Engineer: A tryptophan sits one helical turn from an arginine at this site on a putative thioesterase from Gammaproteobacteria. The binder is a nanobody, numbered sequentially along its chain.

Target: MNLLIRLFWILLSRRKEPQCGAFDTLRVRSRVYPNDLDLNMHVNNGRFLTFADLGRVDWFFRSGAWGVARKKGFIPVIGDVNARFIRQLKAFDRFYVETRLLGWDDKWAFLEHKILDKNDRVAGLIVVRGMFWSKKHGGLKPVDLIKATGNATEQQHLESPALPEWVEKWRETLDSLSATARKEKEIQRSLEDR

Starting binder: QVKLEESGGGLVQAGRSLRLSCAASEHTDDIVVMGWFRQAPGKERESVAVILIDGGRTSYADSVKGRFTISRDNAKKTLYLQMNSLKPEDTAVYYCAAIDITPGAESSWGQGTQVTVSS

In silico complex, binder last:
Amino acid sequence: MNLLIRLFWILLSRRKEPQCGAFDTLRVRSRVYPNDLDLNMHVNNGRFLTFADLGRVDWFFRSGAWGVARKKGFIPVIGDVNARFIRQLKAFDRFYVETRLLGWDDKWAFLEHKILDKNDRVAGLIVVRGMFWSKKHGGLKPVDLIKATGNATEQQHLESPALPEWVEKWRETLDSLSATARKEKEIQRSLEDR
Amino acid sequence: QVKLEESGGGLVQAGRSLRLSCAASEHTDDIVVMGWFRQAPGKERESVAVILIDGGRTSYADSVKGRFTISRDNAKKTLYLQMNSLKPEDTAVYYCAAIDITPGAESSWGQGTQVTVSS
């Protein structure tokens, strides 16, 4: 079953549930279909990232982030993904994606996606670093998005929850990766200018 | 609340074409996804085609890919399903559905329109 069709079913089921806060852990249920499998009849590792999309769009919908971003002309951008593959999923297995906001810095928001089997055992752990972006306005600061959803008290200065220690270390590593990516772009431009 | 009204169903011979329409009224600016579903007698309701309103990205069930086309007229706020090369297996009640991004919005399903494909 195609990803967009799965998303539509998920969103239709959510119309019966109240809107939730940006800090809530949200759960979606789905199933493994034959087109999710590799030649070994197991879910392809890259497909776990696609399953995380189900949870991410559900979070955008139920937190109100989608509506706020759309009104302002922003689109979601994923900068980086960290994924750990723990257990296999097989054809027709039910699974869940749990999504929660871990925290943010001045530029990036961090979302966690746990992919769980039918017994609530973790099959995959995925953390993404992303933002909402527009050509006109650049990146939307995560704190401004969260305030605009109305899910934080107006009288508080909203501070990010502490990121898990391993995520902080991963953030530091991403600076090195960003420098490498910039160097590769400079090399490519130099070759094209010749 | 969003109201959806399907039309264009009927009896049609196999191999012919039919075009379904779904008119949306009320709160249409907050609709982000629309689609068509169908339910044949004794079967579960299944998705047929989906469109993202922003950007117009579409997806189809394998059973209708290449034969059916979903589209939307943004000015008229109308969703269409062009059904070509119809088969008896396409016989079902066809439903329009929409996702309203407004928090707490009620489920947006149409009442359905019957499509019957004769041999």
């Amino acid at each position: 079953m195609n990803l967009l069709i799965r998303l539509f079913w998920i969103l239709l089921s959510r119309r019966k549930e109240p809107q939730c806060g940006a800090f809530d852990t949200l759960r979606v249920r789905s199933r493994v279909y034959p087109n999710d499998l590799d030649l070994n009849m197991h879910v392809n590792n890259g497909r776990f990232l696609t399953f995380a999309d189900l949870g991410r769009v559900d979070w955008f919908f139920r937190s109100g982030a989608w509506g706020v971003a759309r009104k302002k002309g922003f689109i979601p951008v994923i900068g980086d993904v960290n994924a750990r593959f723990i257990r296999q999923l097989k054809a027709f297995d039910r699974f869940y994606v749990e999504t929660r906001l871990l925290g943010w810095d001045d530029k990036w928001a961090f979302l966690e996606h746990k992919i769980l089997d039918k017994n609530d055992r973790v099959a995959g752990l995925i953390v993404v670093r992303g933002m909402f972006w527009s050509k006109k306005h650049g990146g939307l600061k995560p704190v401004d998005l969260i305030k605009a959803t109305g899910n934080a008290t107006e009288q508080q200065h909203l501070e990010s929850p502490a990121l898990p220690e391993w995520v902080e270390k991963w953030r530091e590593t991403l600076d090195s990766l960003s420098a490498t990516a910039r160097k590769e772009k400079e090399i490519q431009r130099s070759l094209e200018d010749r | 609340q969003v109201k959806l009204e399907e039309s264009g169903g009927g009896l049609v011979q196999a191999g012919r074409s039919l075009r379904l329409s779904c008119a949306a009224s009320e709160h249409t600016d907050d609709i982000v996804v629309m689609g068509w579903f169908r339910q044949a007698p004794g079967k579960e309701r299944e998705s047929v085609a989906v469109i993202l309103i922003d950007g117009g990205r579409t997806s189809y069930a394998d059973s209708v890919k290449g034969r059916f086309t979903i589209s939307r007229d943004n000015a008229k706020k109308t969703l269409y399903l062009q059904m070509n090369s119809l088969k008896p297996e396409d016989t079902a009640v066809y439903y329009c559905a929409a996702i309203d991004i407004t928090p707490g919005a009620e489920s947006s399903w149409g009442q359905g329109t019957q499509v019957t494909v004769s041999s």

Analyst: Those are the target's Trp66 and Arg70, which face the binder's CDR1. A second, greasy helix presents Leu4, Phe8 and Leu12. All structures and outcomes here are computed, not measured.

Engineer: What happens to binding with A105D in CDR3?

Analyst: Predicted binding deteriorates sharply. The binder's Ala105 only grazes the target's Arg15. Aspartate might seem a natural partner for arginine, yet no reliable complex emerges, and that faint contact doesn't explain why.

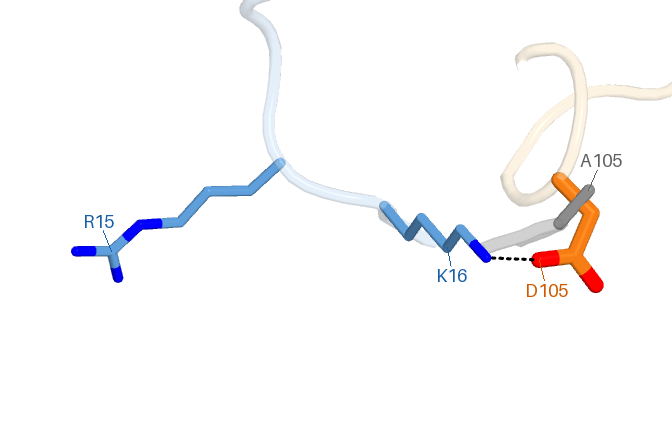
A105D near the target's Arg15 and Lys16, with the old side chain gray, the new one orange and target residues blue. Throughout, dashed lines are the polar contacts of just the one model drawn; a bond that most other predictions lack is treated as absent in the text.

Engineer: Is A98M with P103V, both in CDR3, bad news?

Analyst: Yes, predicted binding suffers badly. The binder's Ala98 brushes the target's Phe8 and Leu12, and Pro103 brushes Gln19. The variant has no dependable pose. Added bulk or lost proline rigidity could disturb the loop.

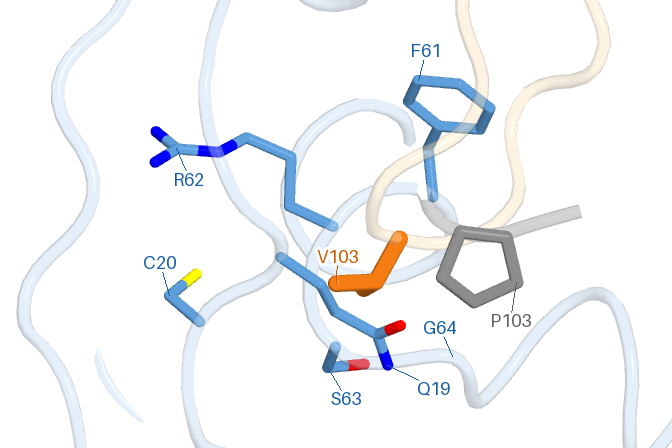
P103V laid onto the earlier pose, near the target's Gln19, Phe61 and Arg62.

Engineer: Is A97V with D100L, also in CDR3, stronger or weaker?

Analyst: Much weaker, in the prediction. The binder's Ala97 rests against the target's Leu12, while Asp100 hardly reaches Phe61. Both replacements are greasier, but the model cannot place this variant, and neither mutation can be singled out.

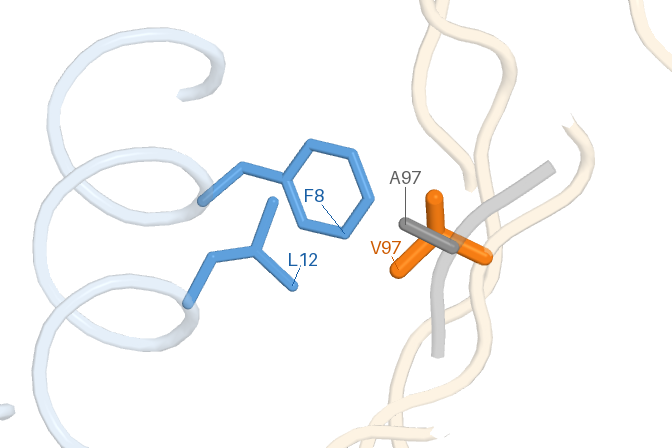
A97V beside the target's Phe8 and Leu12.

Engineer: Is R57L in CDR2 tolerated together with I99V in CDR3?

Analyst: Yes, and predicted affinity improves. The binder's Leu57 settles against the target's Leu4, which arginine only skimmed. Val99 keeps isoleucine's partners: Phe8, Leu11, Leu12 and Phe61. The leucine pairing is a plausible cause, though it isn't isolated. Both mutations enter the working design.

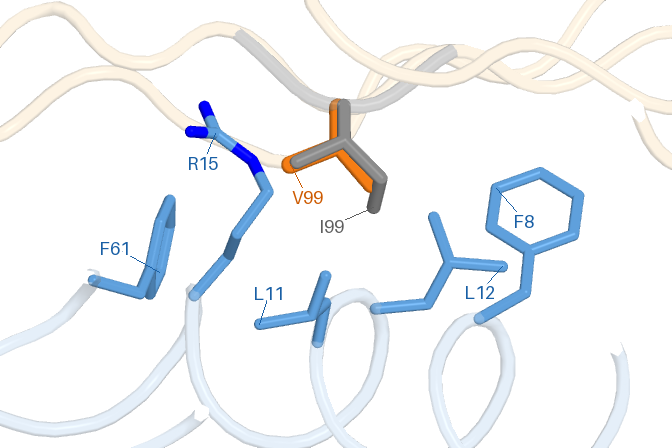
I99V among the target's Phe8, Leu11, Leu12 and Phe61.

Engineer: What does V32I in CDR1 do?

Analyst: Binding probably improves. The binder's Ile32 keeps valine's contacts with the target's Trp66 and Arg70, and its extra carbon appears to extend its reach to Phe61. CDR3 adjusts too: Gly104 gains a backbone hydrogen bond to the target's Glu17 and Glu106 a salt bridge to Lys16, while Ala97, Ile101 and Ser107 give up contacts. V32I is carried forward.

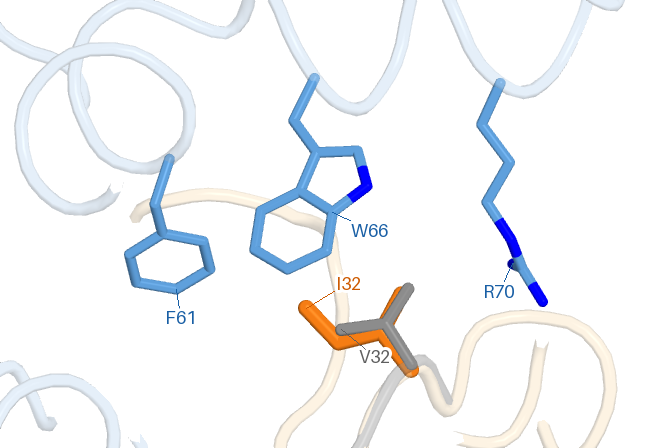
V32I beside the target's Phe61, Trp66 and Arg70.

Engineer: Is E106D in CDR3 bad news?

Analyst: No, the prediction is about neutral. The shorter aspartate loses the salt bridge to the target's Lys16, and the binder's Ile32 slips off Phe61. Neither contact seems essential. The working design keeps Glu106.

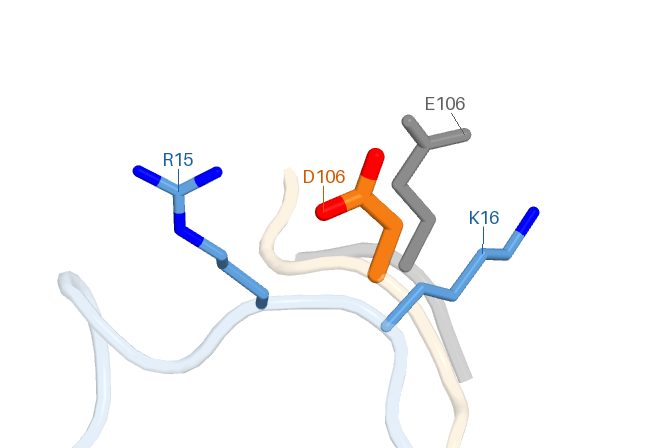
E106D near the target's Arg15 and Lys16.

Engineer: Is D54S in CDR2 stronger or weaker than the working design?

Analyst: Far weaker, by prediction. The binder's Asp54 lies against the target's Arg70 and forms a salt bridge with it. Serine is shorter and uncharged, and no trustworthy pose remains, suggesting that this charge pair helps anchor the complex.

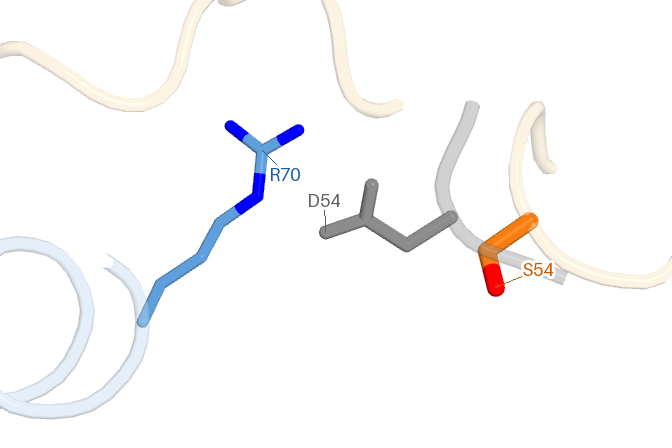
D54S beside the target's Arg70.

Engineer: Is I31D in CDR1 tolerated with G104M in CDR3?

Analyst: No, much of the predicted affinity goes. Both original residues hydrogen-bond through their backbones, the binder's Ile31 to the target's Arg70 and Gly104 to Glu17. The variant finds no settled pose. Either replacement might distort its loop, especially as glycine allows backbone angles that methionine resists.

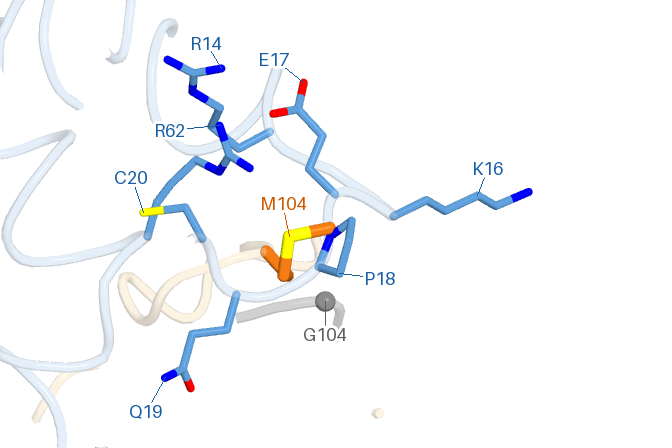
G104M laid onto the earlier pose, near the target's Lys16, Glu17 and Pro18.

Engineer: What happens with L52N in CDR2 plus I101K in CDR3?

Analyst: Binding probably deteriorates severely. The binder's Leu52 and Ile101 both lean on the target's Trp66, and Ile101 also meets Gly67 and Arg70. No convincing complex forms. Polar replacements may cover the tryptophan poorly, and lysine would bring positive charge near Arg70.

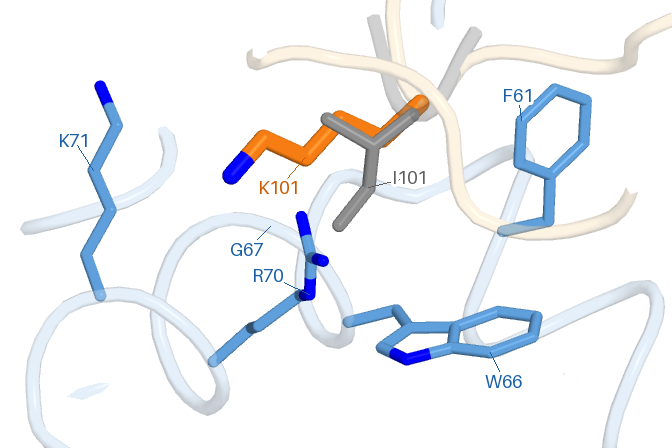
I101K laid onto the earlier pose, near the target's Trp66, Gly67 and Arg70.

Engineer: Is D29G in CDR1 with T58L in CDR2 bad news?

Analyst: Yes, predicted binding falls steeply. The binder's Asp29 backbone hydrogen-bonds to the target's Arg70, while Thr58 just grazes Leu4. The variant's placement is uncertain. Glycine could loosen CDR1, but these contacts don't settle the cause.

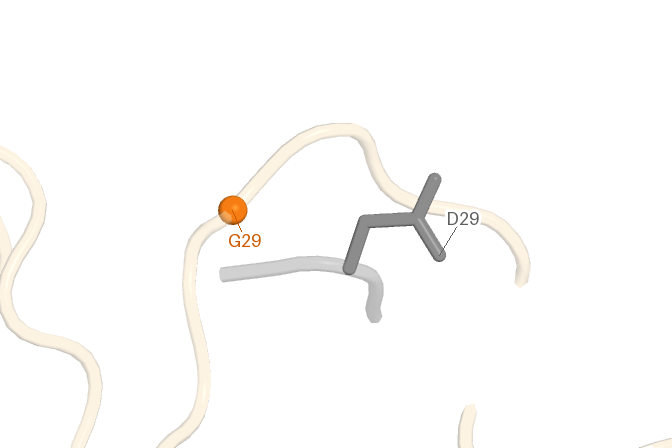
D29G laid onto the earlier pose, with no target residue close enough to draw.

Engineer: Is V33G in CDR1 stronger or weaker?

Analyst: It is expected to be much weaker. The binder's Val33 sits against the target's Phe8, which glycine scarcely reaches. Elsewhere, Ile31 loses its hydrogen bond to the target's Arg70, Asp54 its packing there, and Ile32 its contact with Phe61. New contacts with the target's Leu4, Trp9 and Leu12 don't compensate. Removing the side chain probably leaves a gap and unsettles CDR1.

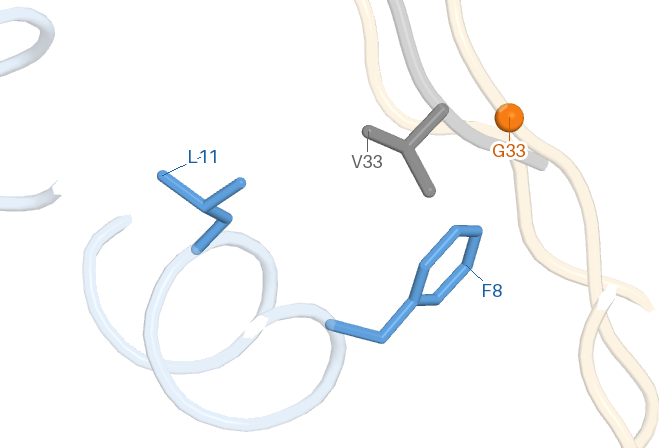
V33G near the target's Phe8 and Leu11.

Engineer: Is V33F tolerated together with V99I?

Analyst: Yes, and computed affinity rises. The binder's Phe33 spans the target's Leu4, Phe8 and Leu11, where valine met only Phe8. The restored Ile99 keeps the same partners. In CDR3, Ala97 gains contact with the target's Phe8 and Gly104 a backbone bond to Arg15, while Glu106 loses its salt bridge. Better filling by the ring would fit the glycine result, though the mutations aren't separated. Both join the working design.

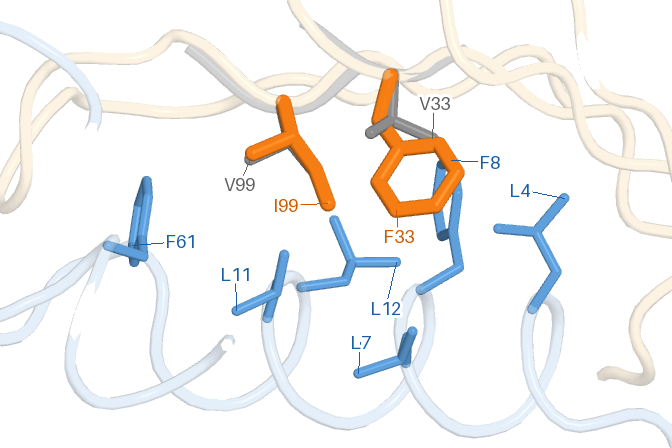
V33F and V99I among the target's Leu4, Phe8, Leu11, Leu12 and Phe61.

Engineer: What does S108L in CDR3 do?

Analyst: Binding probably stays level. The binder's Ser108 only skims the target's Arg15, and leucine finds no lasting partner, so its greasy surface seems wasted. Ile32 also loses touch with the target's Phe61. Ser108 stays.

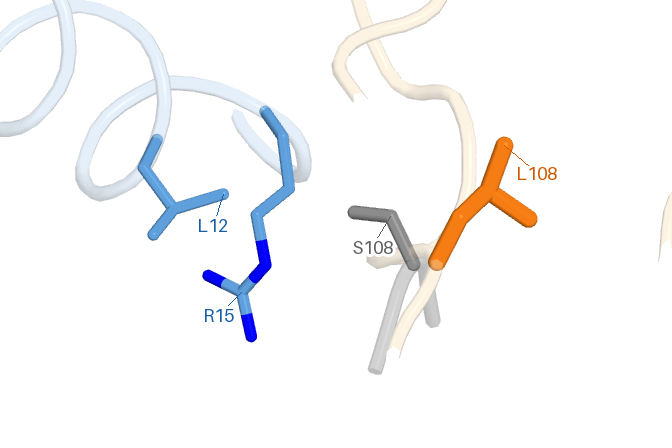
S108L near the target's Leu12 and Arg15.

Engineer: Is F33S with I99R bad news?

Analyst: Yes, predicted binding suffers heavily. The binder's Phe33 and Ile99 jointly cover the target's Phe8 and Leu11, and no credible pose survives their replacement. Serine probably leaves a hollow, while arginine would put charge among hydrophobic side chains.

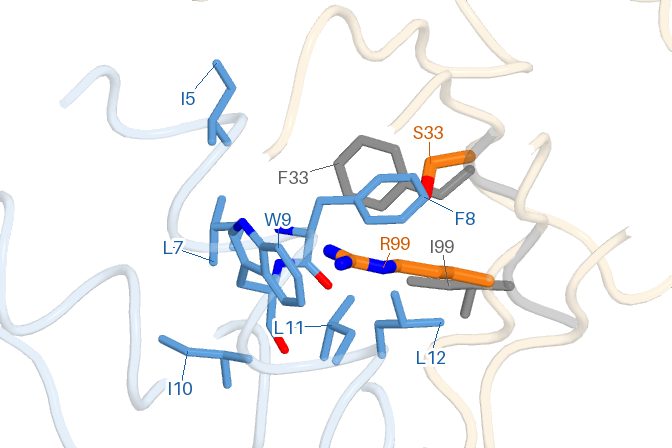
F33S and I99R laid onto the earlier pose, near the target's Phe8, Leu11 and Leu12.

Engineer: Is V50E in CDR2 with G104D in CDR3 stronger or weaker?

Analyst: Far weaker, as modelled. The binder's Val50 nestles among the target's Leu4, Ile5 and Phe8, and Gly104 makes backbone bonds with Arg15 and Glu17. The variant cannot be placed reliably. Burying glutamate could be costly, as could giving up glycine's flexibility.

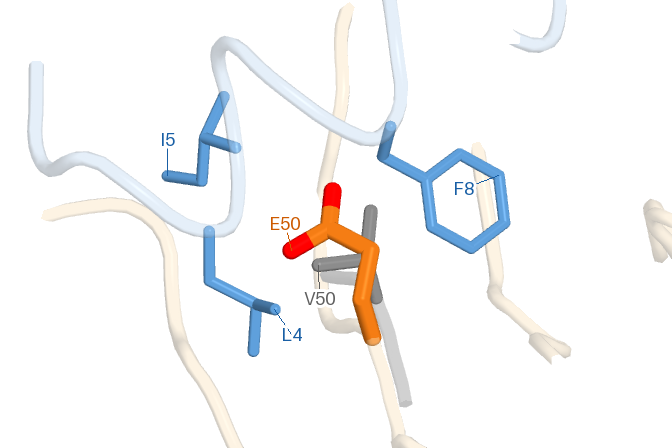
V50E beside the target's Leu4, Ile5 and Phe8.

Engineer: Is D54T tolerated with P103I?

Analyst: No, predicted affinity drops sharply, with no dependable pose. Threonine, like serine, cannot form the binder's salt bridge to the target's Arg70, which may be explanation enough. Pro103 now rests against the target's Gln19 and Arg62, so replacing it might also hurt.

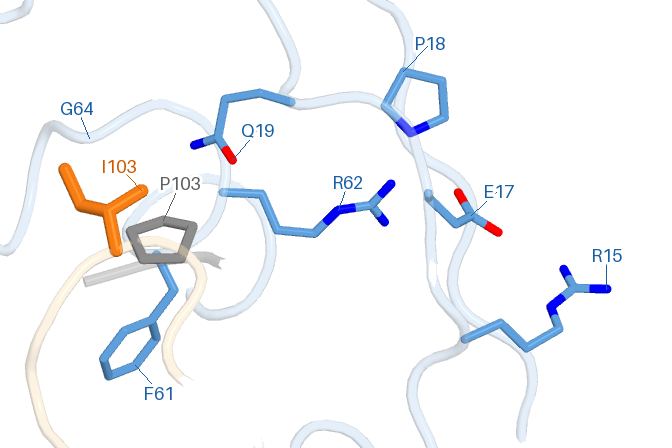
P103I near the target's Gln19 and Arg62.

Engineer: What happens with D29N plus I101W?

Analyst: Binding probably deteriorates a great deal. The binder's Trp101 still meets the target's Trp66 but trades Gly67 for Arg70. CDR1 loses much of its hold: Asn29 and Ile31 lack the backbone bonds to Arg70, and Ile32 leaves Trp66 and Arg70. The big ring may crowd CDR1 out, though asparagine could contribute.

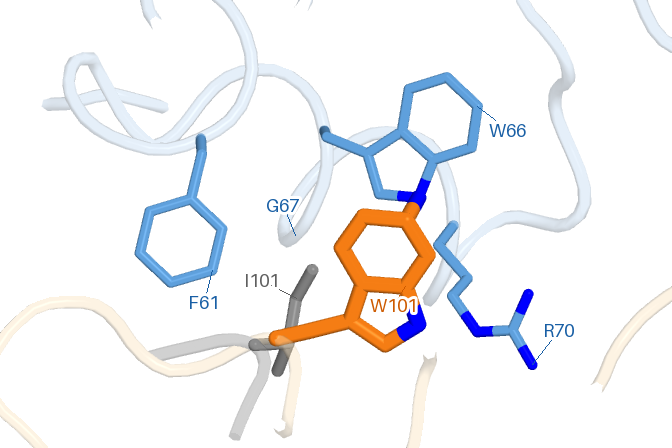
I101W near the target's Trp66, Gly67 and Arg70.

Engineer: Is I32L bad news?

Analyst: Yes, predicted binding suffers, though more moderately. The binder's Leu32 keeps the target's Phe61 and Trp66 but loses Arg70, which Ile101 picks up. Valine and isoleucine both reach Arg70, so branching next to the backbone may suit this spot. Ile32 stays.

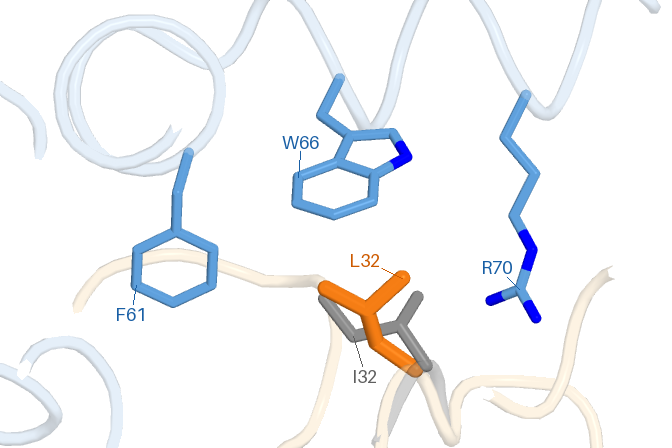
I32L beside the target's Phe61, Trp66 and Arg70.

Engineer: Which design comes out best overall?

Analyst: The one carrying V32I, V33F and R57L, with position 99 back to isoleucine. It is predicted to bind far better than the start, with a confidently modelled interface.

Final binder: QVKLEESGGGLVQAGRSLRLSCAASEHTDDIIFMGWFRQAPGKERESVAVILIDGGLTSYADSVKGRFTISRDNAKKTLYLQMNSLKPEDTAVYYCAAIDITPGAESSWGQGTQVTVSS

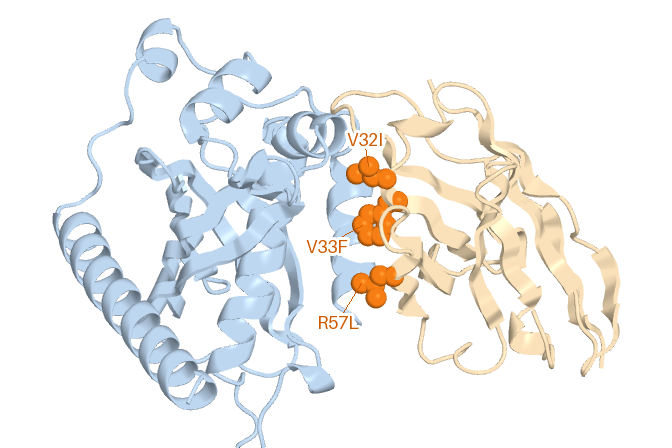
The final complex, with the target pale blue, the binder pale orange and side chains that differ from the start as orange spheres.

Engineer: So what does this target want from a binder?

Analyst: The predictions favor hydrophobic cover over the target's helix from Leu4 to Leu12. The binder supplies it with an aromatic ring at 33, Val50, Leu57 and a branched aliphatic residue at 99, supported by framework Phe37 and Trp109. Around the target's Trp66, they favor the binder's Ile32, Leu52 and Ile101. The target's Arg70 appears to want an acid at binder position 54, plus backbone hydrogen bonds from 29 and 31.

They also favor keeping the binder's Pro103, Gly104 and Ala105, although the first two change only alongside other mutations. Positions 106 and 108 look more forgiving. The things to avoid are polar or charged side chains in the hydrophobic patches, a missing side chain at 33, loss of the acid at 54 and, more tentatively, a bulky ring at 101.